User: Which surface does this nanobody cover on its target, the archaeal UPF0235 protein DRN28_04125?

Target: MGRVEVVVKPSGKRSAVTGYDPWRGAFRVEVRAPPVKGRANSEVEEILAELLLVRRASVRVVGGATSRHKVVEVEGLSDEEISSRLKRACGEY

Starting nanobody: QVQLQESGGGLVQAGGSLRLSCAASGRTSSVSSMGWFRQAPGKEREFVAAIILFNGRTYDADSVKGRFAISRDNAKNTVYLQMNSLKPEDTAVYYCAAWTVLIIDFDEDNADYWGQGTQVTVSS

Predicted structure:
Amino acid sequence: MGRVEVVVKPSGKRSAVTGYDPWRGAFRVEVRAPPVKGRANSEVEEILAELLLVRRASVRVVGGATSRHKVVEVEGLSDEEISSRLKRACGEY
Amino acid sequence: QVQLQESGGGLVQAGGSLRLSCAASGRTSSVSSMGWFRQAPGKEREFVAAIILFNGRTYDADSVKGRFAISRDNAKNTVYLQMNSLKPEDTAVYYCAAWTVLIIDFDEDNADYWGQGTQVTVSS
């Protein structure tokens, strides 16, 4: 199981990974959902499942459930696999 | 800046097939996803299909599911829309769109670049 950190902008205009923040070591994620009762967490999980090509059930917010800075676990990928795929896709380096 | 050029539109009989192409040029490395919208006369533009370029995941509107397939050739900076089992209701101008963030909801208001459009006419 790999982990990745995200910083979430809730109540946004899109469902997207918008970049990487090297200072926080986290990907920026914008969600349409409001920051209530796990709705933003669910959308983060969906975005990552779609981008990483894993089942939605394989992606779970495990830290920062009520915080904009979250830790997400992904079954079947390592920390490095998750990070490198998303960074390459964002064009960050 | 990115330029998008559609091709492959035309007149086809119902039940027929067409393949649309959209070639991207310019700063294509900034493009994360590409897709297709269509607009029939007197109607709102609607989503047809999209593809995330780095992983190949595709999305289809319900109205075209099973009939249309989007694909990519990253070496040519081109996406394709294979349109099968065409119906008169598919008659529209088809527009290519591109997004520069890793979006999964493909809202047209968030598209960063648009092509000029190509006419598809399906006759009965």

Reply: It covers a strand and the loop leading into it, target K13 to T18, along with nearby R32, a helix face from E46 to L51, and the end of another helix around A89. The binder's CDR3 lies along the strand, while CDR2 meets the helices. Numbering is sequential along each chain, not by an antibody scheme. All structures and binding changes here are computed, not measured in a lab.

User: Call the best design so far the parent. In CDR2, F54 rests against target L51 and A89. Predict the outcome of F to S at position 54 on complex formation.

Reply: Complex formation is predicted to be strongly disfavoured. No reliable bound arrangement emerges, probably because a small polar serine cannot cover this hydrophobic patch.

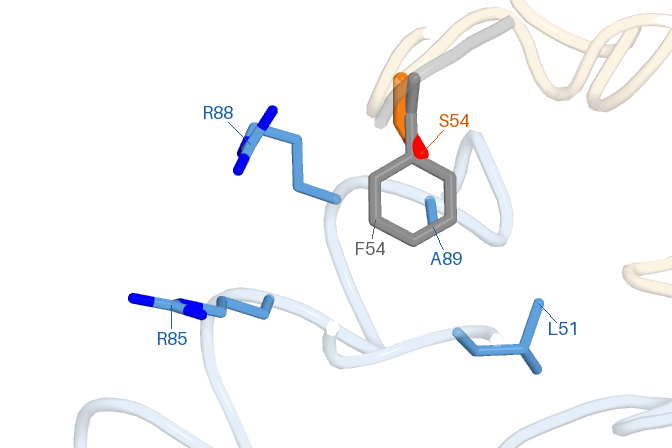
F to S at position 54 beside target L51, R85, R88 and A89, with the old side chain gray, the new one orange and target residues blue. Dashes in these pictures mark polar contacts in a single prediction; the text goes by what most predictions agree on, which may be fewer bonds.

User: Binder N55 hydrogen-bonds to the backbone of target E50 and L51 and touches L53. What does N to T at position 55 do to affinity?

Reply: It sharply reduces predicted affinity, leaving the binder's placement uncertain. The shorter, branched threonine may not reach the backbone at the end of that helix.

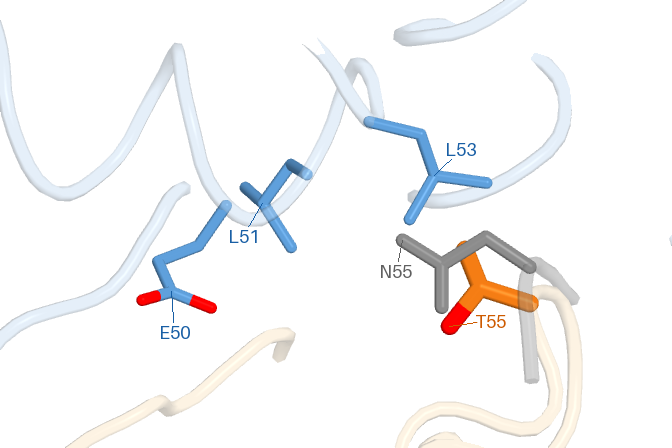
N to T at position 55, with target E50, L51 and L53.

User: How does binding shift, if at all, when that same amide gives way to a ring, with N to Y at position 55?

Reply: Predicted binding shifts downward. Tyrosine hydrogen-bonds to the backbone of target L51 and R85 and touches L51 and A89, while binder F54 trades target L51 for R88. These contacts apparently do not make up for those lost at target E50 and L53.

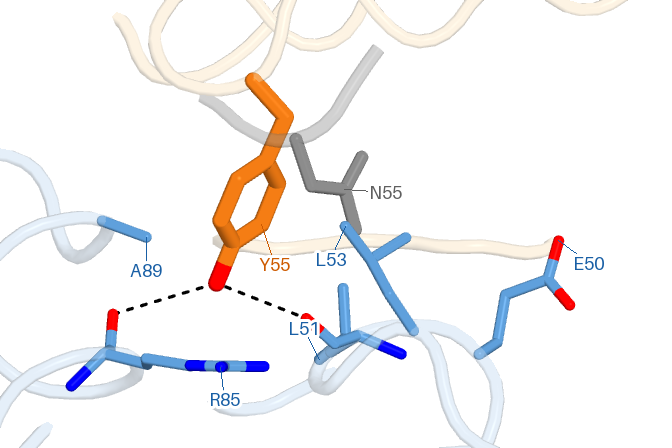
N to Y at position 55, with target E50, L51, L53, R85 and A89.

User: In CDR3, I104 pairs its backbone with target S15 and nestles among S15, E46, I47, E50 and L51. Estimate whether I to L at position 104 improves, impairs or maintains binding.

Reply: It likely impairs binding severely, and no trustworthy complex is predicted. Leucine is just as large and similarly hydrophobic, so isoleucine's shape or its preference for strands may be what matters.

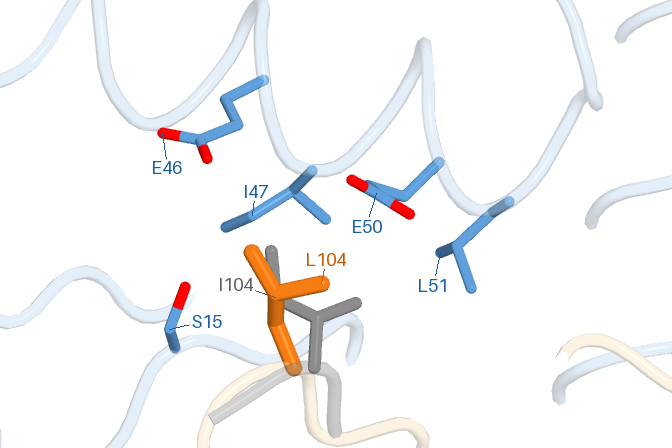
I to L at position 104, with target S15, E46, I47, E50 and L51.

User: Evaluate I to Y at position 104, in that same niche, against the parent.

Reply: This variant probably underperforms the parent by a wide margin. Its docking is unresolved, but a long ring with a polar tip plausibly fits poorly between the target's loop and helix.

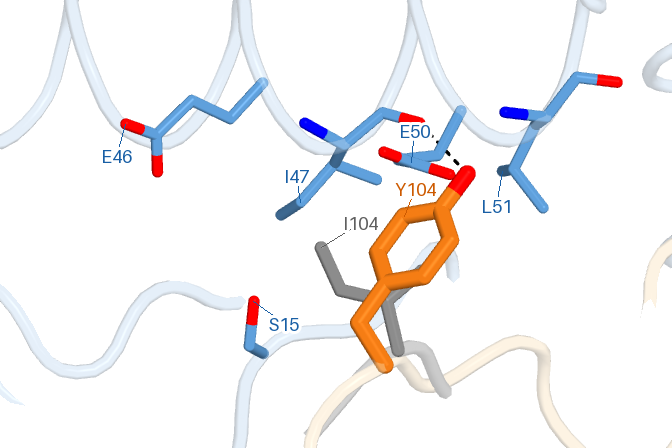
I to Y at position 104, with target S15, E46, I47, E50 and L51.

User: Binder D105 touches target R14 and S15, hydrogen-bonds to the S15 backbone and forms a salt bridge with R32. Predict the outcome of D to E at position 105.

Reply: Complex formation is predicted to be heavily disfavoured, with no dependable binding geometry. The charge is unchanged, which suggests that the extra methylene carries the carboxylate out of position.

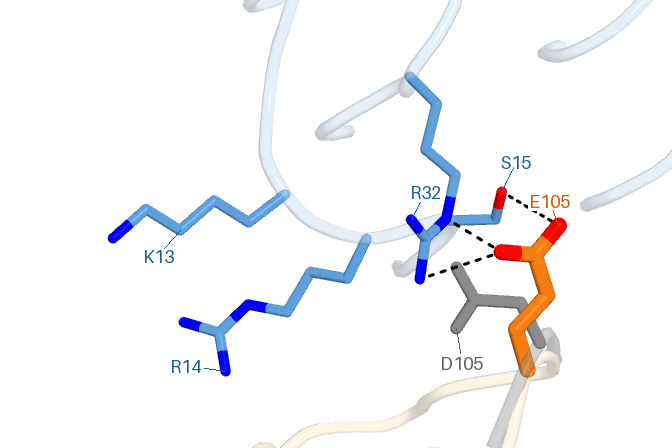
D to E at position 105, with target K13, R14, S15 and R32.

User: In CDR2, R57 lies against target E50 and L53 and pairs with the charge of E50. What does R to W at position 57 do to affinity?

Reply: It is expected to reduce it greatly. The binder finds no convincing placement, perhaps because tryptophan replaces a flexible, complementary charge with rigid, neutral bulk.

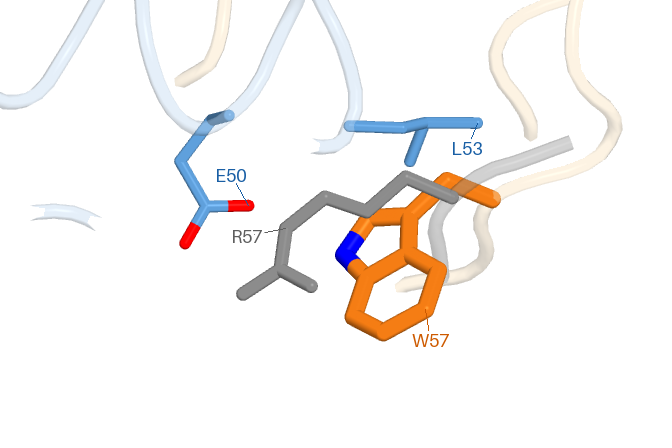
R to W at position 57, with target E50 and L53.

User: Back at binder N55, with its bonds to the backbone of target E50 and L51, how does binding shift with N to L at position 55?

Reply: Computed binding shifts far downward. Leucine touches only target L51, and binder F54 again trades that residue for R88. Leucine is close to asparagine in shape but its side chain cannot hydrogen-bond, a likely cause of the loss.

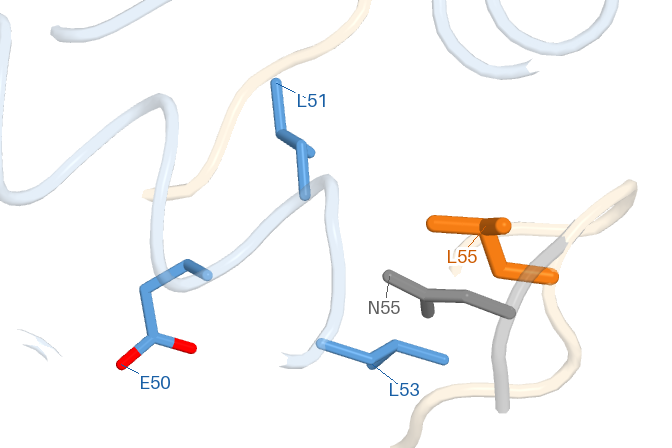
N to L at position 55, with target E50, L51 and L53.

User: Estimate the effect of D to Q at position 105, where the aspartate engages target R14, S15 and R32.

Reply: It likely impairs binding badly, and the predicted complex is too uncertain to read. Glutamine is neutral and, like glutamate, longer than aspartate, so reach may be the shared problem.

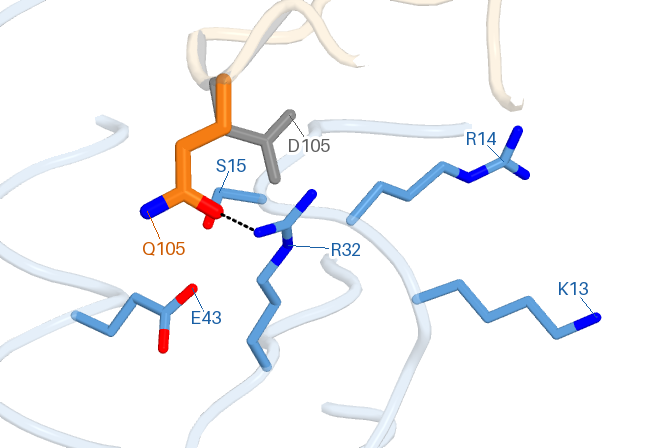
D to Q at position 105, with target K13, R14, S15, R32 and E43.

User: In CDR3, L102 pairs its backbone with target V17 and presses against V17, L51, A89 and C90. Evaluate L to G at position 102 against the parent.

Reply: It probably outperforms the parent by a wide margin, and becomes the new parent. Glycine keeps the backbone bond to target V17 and gives up the side-chain contacts. Binder F54 leaves target L51 for R85 and R88, and binder V101 loses target R14. Leucine may have crowded the site, with glycine letting the loop settle more comfortably.

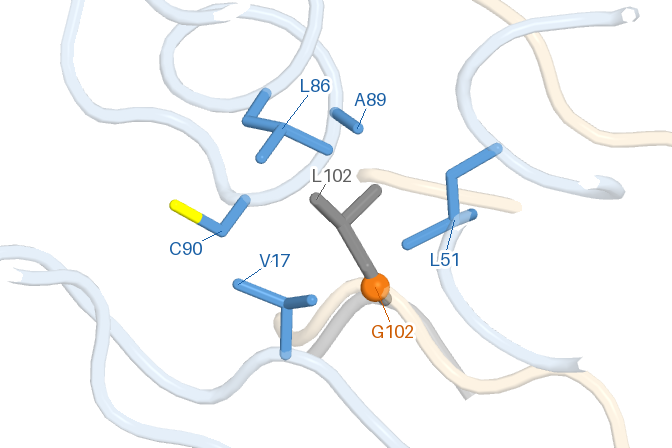
L to G at position 102, with target V17, L51, L86, A89 and C90.

User: In CDR2, I52 only grazes target E50 and L51. Predict the outcome of I to H at position 52.

Reply: Complex formation is predicted to be favoured, so the parent now carries H52 and G102. Histidine also just skims those target residues. Binder F54 regains target L51 and leaves R85, binder V101 picks up target R14 and A16, and binder N110 loses target K13 and R14. The benefit may be indirect, as histidine's own contacts do not explain it.

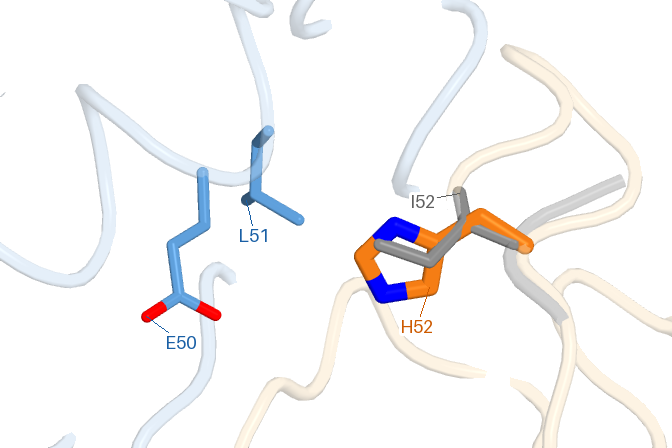
I to H at position 52, with target E50 and L51.

User: Binder G102 now makes backbone hydrogen bonds with target V17 and A89. What does G to L at position 102 do to affinity?

Reply: It greatly reduces predicted affinity. Leucine recovers its old contacts, but the backbone bond to target A89 disappears, as do the bonds from binder S32 to target A89 and binder N55 to target L51. This supports the idea that a side chain here obstructs a close approach.

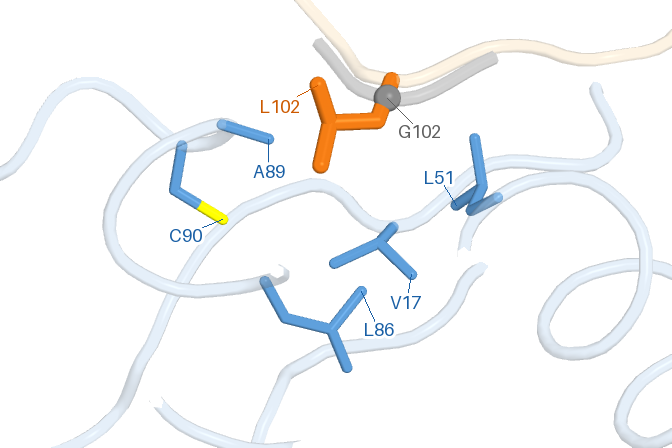
G to L at position 102, with target V17, L51, L86, A89 and C90.

User: In CDR3, D107 forms a salt bridge with target R32. How does binding shift with D to Q at position 107?

Reply: Predicted binding doesn't shift appreciably, and the parent keeps D107. Glutamine hardly reaches target R32, so this bridge seems dispensable, perhaps because binder D105 also pairs with that arginine.

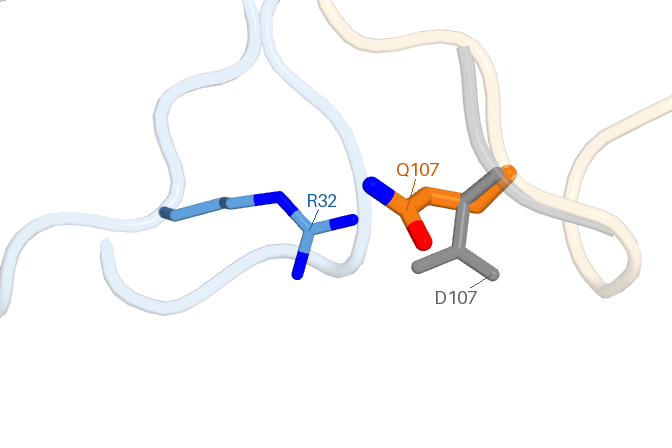
D to Q at position 107, with target R32.

User: Binder F54 now sits against target L51, R88 and A89. Estimate the effect of F to L at position 54.

Reply: It is expected to impair binding severely. Leucine touches target R88 and Y93 but not L51 or A89, and binder G102 loses its bond to target A89. Hydrophobicity alone seems insufficient without the ring's broad, flat face.

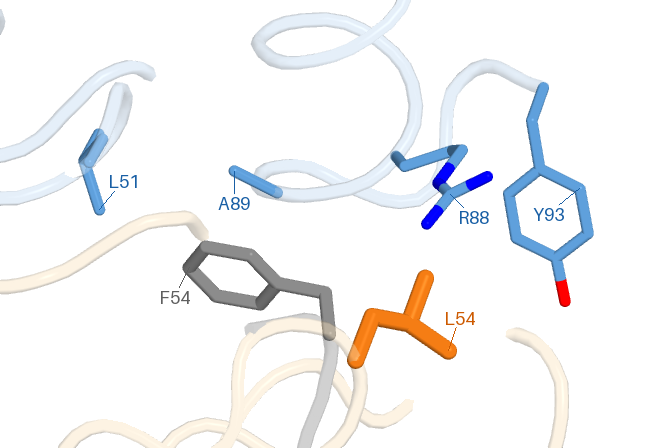
F to L at position 54, with target L51, R88, A89 and Y93.

User: In CDR3, I103 leans on target R14 and A16. Evaluate I to L at position 103 against the parent.

Reply: It probably underperforms the parent. Leucine keeps target A16 but loses R14, and binder V101 also comes away from target A16. Isoleucine, branched close to the backbone, may better suit this extended stretch.

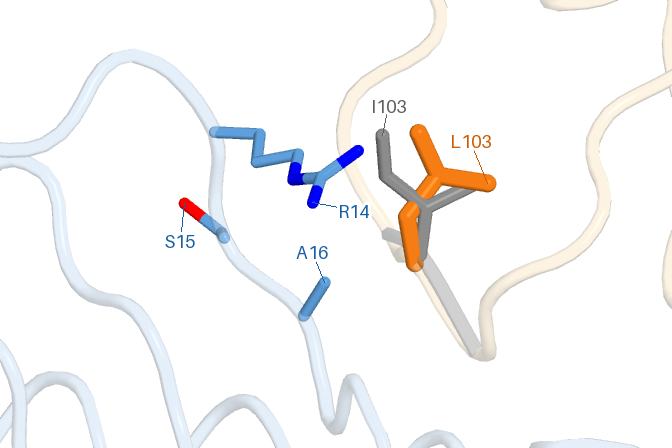
I to L at position 103, with target R14, S15 and A16.

User: In CDR1, S29 just brushes target Y93. Predict the outcome of S to V at position 29.

Reply: The mutation is predicted to leave complex formation essentially unaffected and is not carried forward. Valine makes no lasting contact with the target, consistent with a position on the rim.

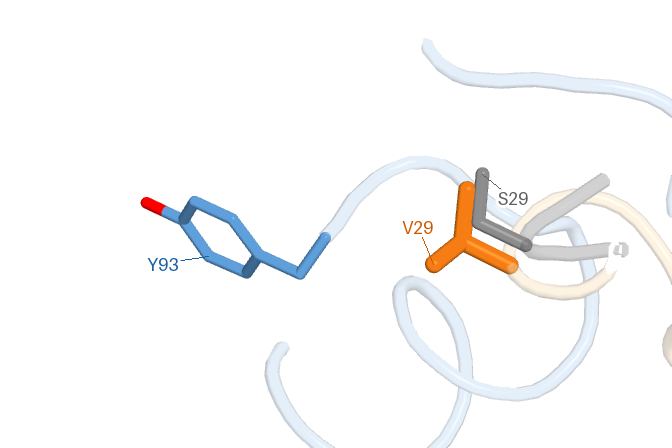
S to V at position 29, with target Y93.

User: In the current parent, N55 still bonds to the backbone of target E50 and L51 and touches L53. What does N to Y at position 55 do to affinity here?

Reply: It reduces modelled affinity steeply. Tyrosine touches target L53 and R85 and bonds to the R85 backbone, but no longer to E50 or L51. Binder F54 also loses target L51 and A89, suggesting that the ring disturbs its neighbour as well as giving up the amide's bonds.

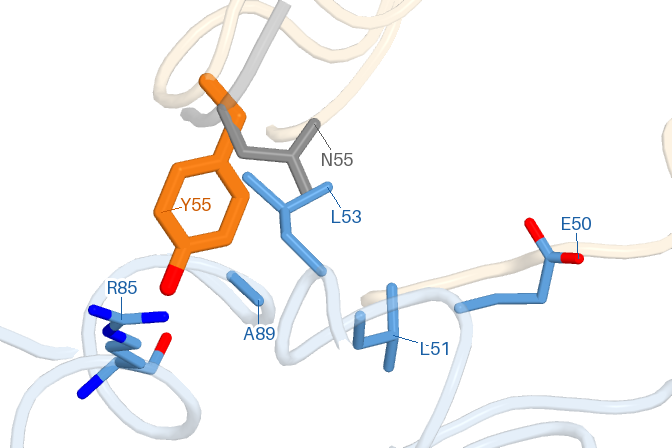
N to Y at position 55, with target E50, L51, L53, R85 and A89.

User: In CDR2, Y59 touches and hydrogen-bonds to target E50. How does binding shift with Y to R at position 59?

Reply: It shifts downward in the prediction. The new arginine forms a salt bridge with target E50, and binder H52 gains a hydrogen bond there, but binder R57 loses its own bridge. The arginines may be competing for the same carboxylate.

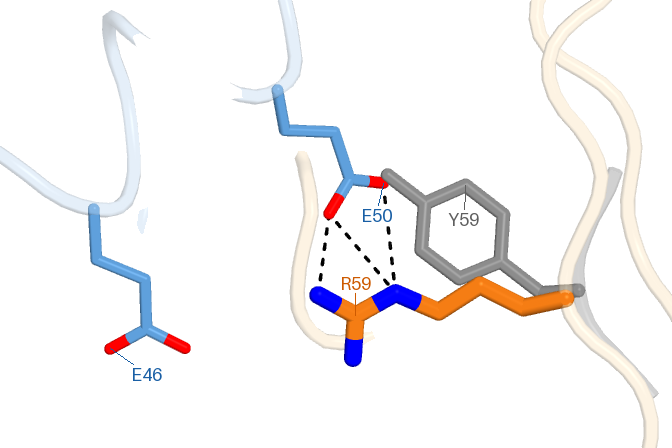
Y to R at position 59, with target E46 and E50.

User: Estimate the effect of F to W at position 54, where the phenyl ring meets target L51, R88 and A89.

Reply: It is predicted to impair binding. Tryptophan keeps those contacts, but binder N55 loses its bond to target L51, and binder R57 no longer lies snugly against target E50. The larger ring probably nudges the rest of CDR2 aside.

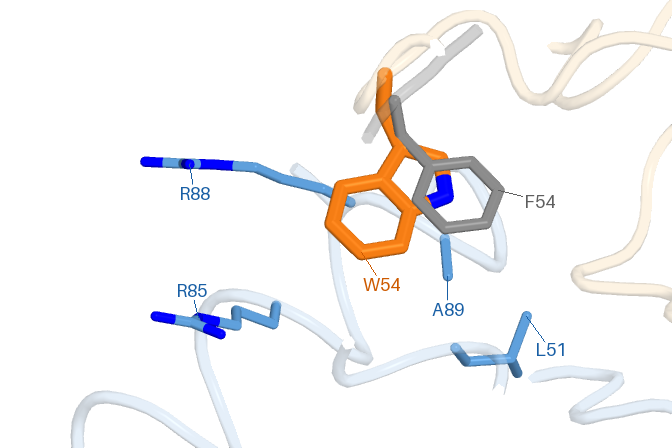
F to W at position 54, with target L51, R85, R88 and A89.

User: Which design comes out best overall?

Reply: The one combining L to G at position 102 with I to H at position 52. Its predicted binding is far better than the starting nanobody's, and its interface is modelled with confidence.

Final nanobody: QVQLQESGGGLVQAGGSLRLSCAASGRTSSVSSMGWFRQAPGKEREFVAAIHLFNGRTYDADSVKGRFAISRDNAKNTVYLQMNSLKPEDTAVYYCAAWTVGIIDFDEDNADYWGQGTQVTVSS

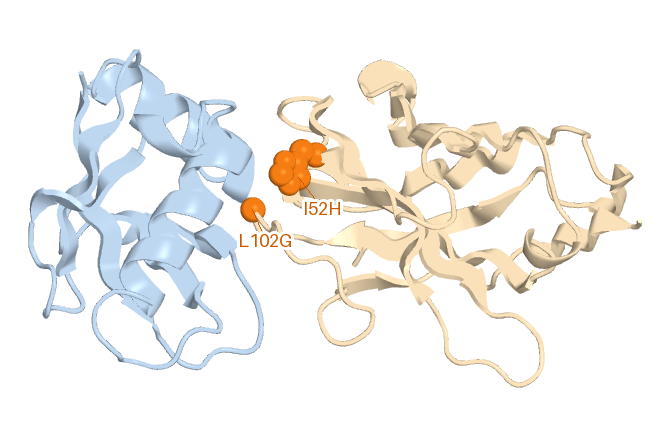
The whole final complex, with the target pale blue, the binder pale orange and the side chains that differ from the start as orange spheres.

User: What does this target want from a binder?

Reply: The predictions favour a CDR3 that lies close enough to bond backbone to backbone with target S15, V17 and A89. That means glycine rather than leucine at binder position 102, even though leucine touches more of the target. They also favour isoleucine at binder positions 103 and 104, and a short, acidic aspartate at 105 facing target S15 and R32.

In CDR2, they favour histidine over isoleucine at 52, a phenyl ring at 54 against target L51, R88 and A89, and asparagine at 55 to bond to the helix backbone. Binder R57 and Y59 supply a positive charge and a neutral hydrogen-bond donor for target E50.

Binder positions 29 and 107 each tolerate the mutation tried. The changes to avoid, on these predictions, are shrinking or enlarging the side chain at 54, replacing the amide at 55, trading the charge at 57 for bulk, and adding another arginine at 59. At positions 103 to 105, even conservative swaps weaken predicted binding, so shape and reach appear to matter as much as chemical class.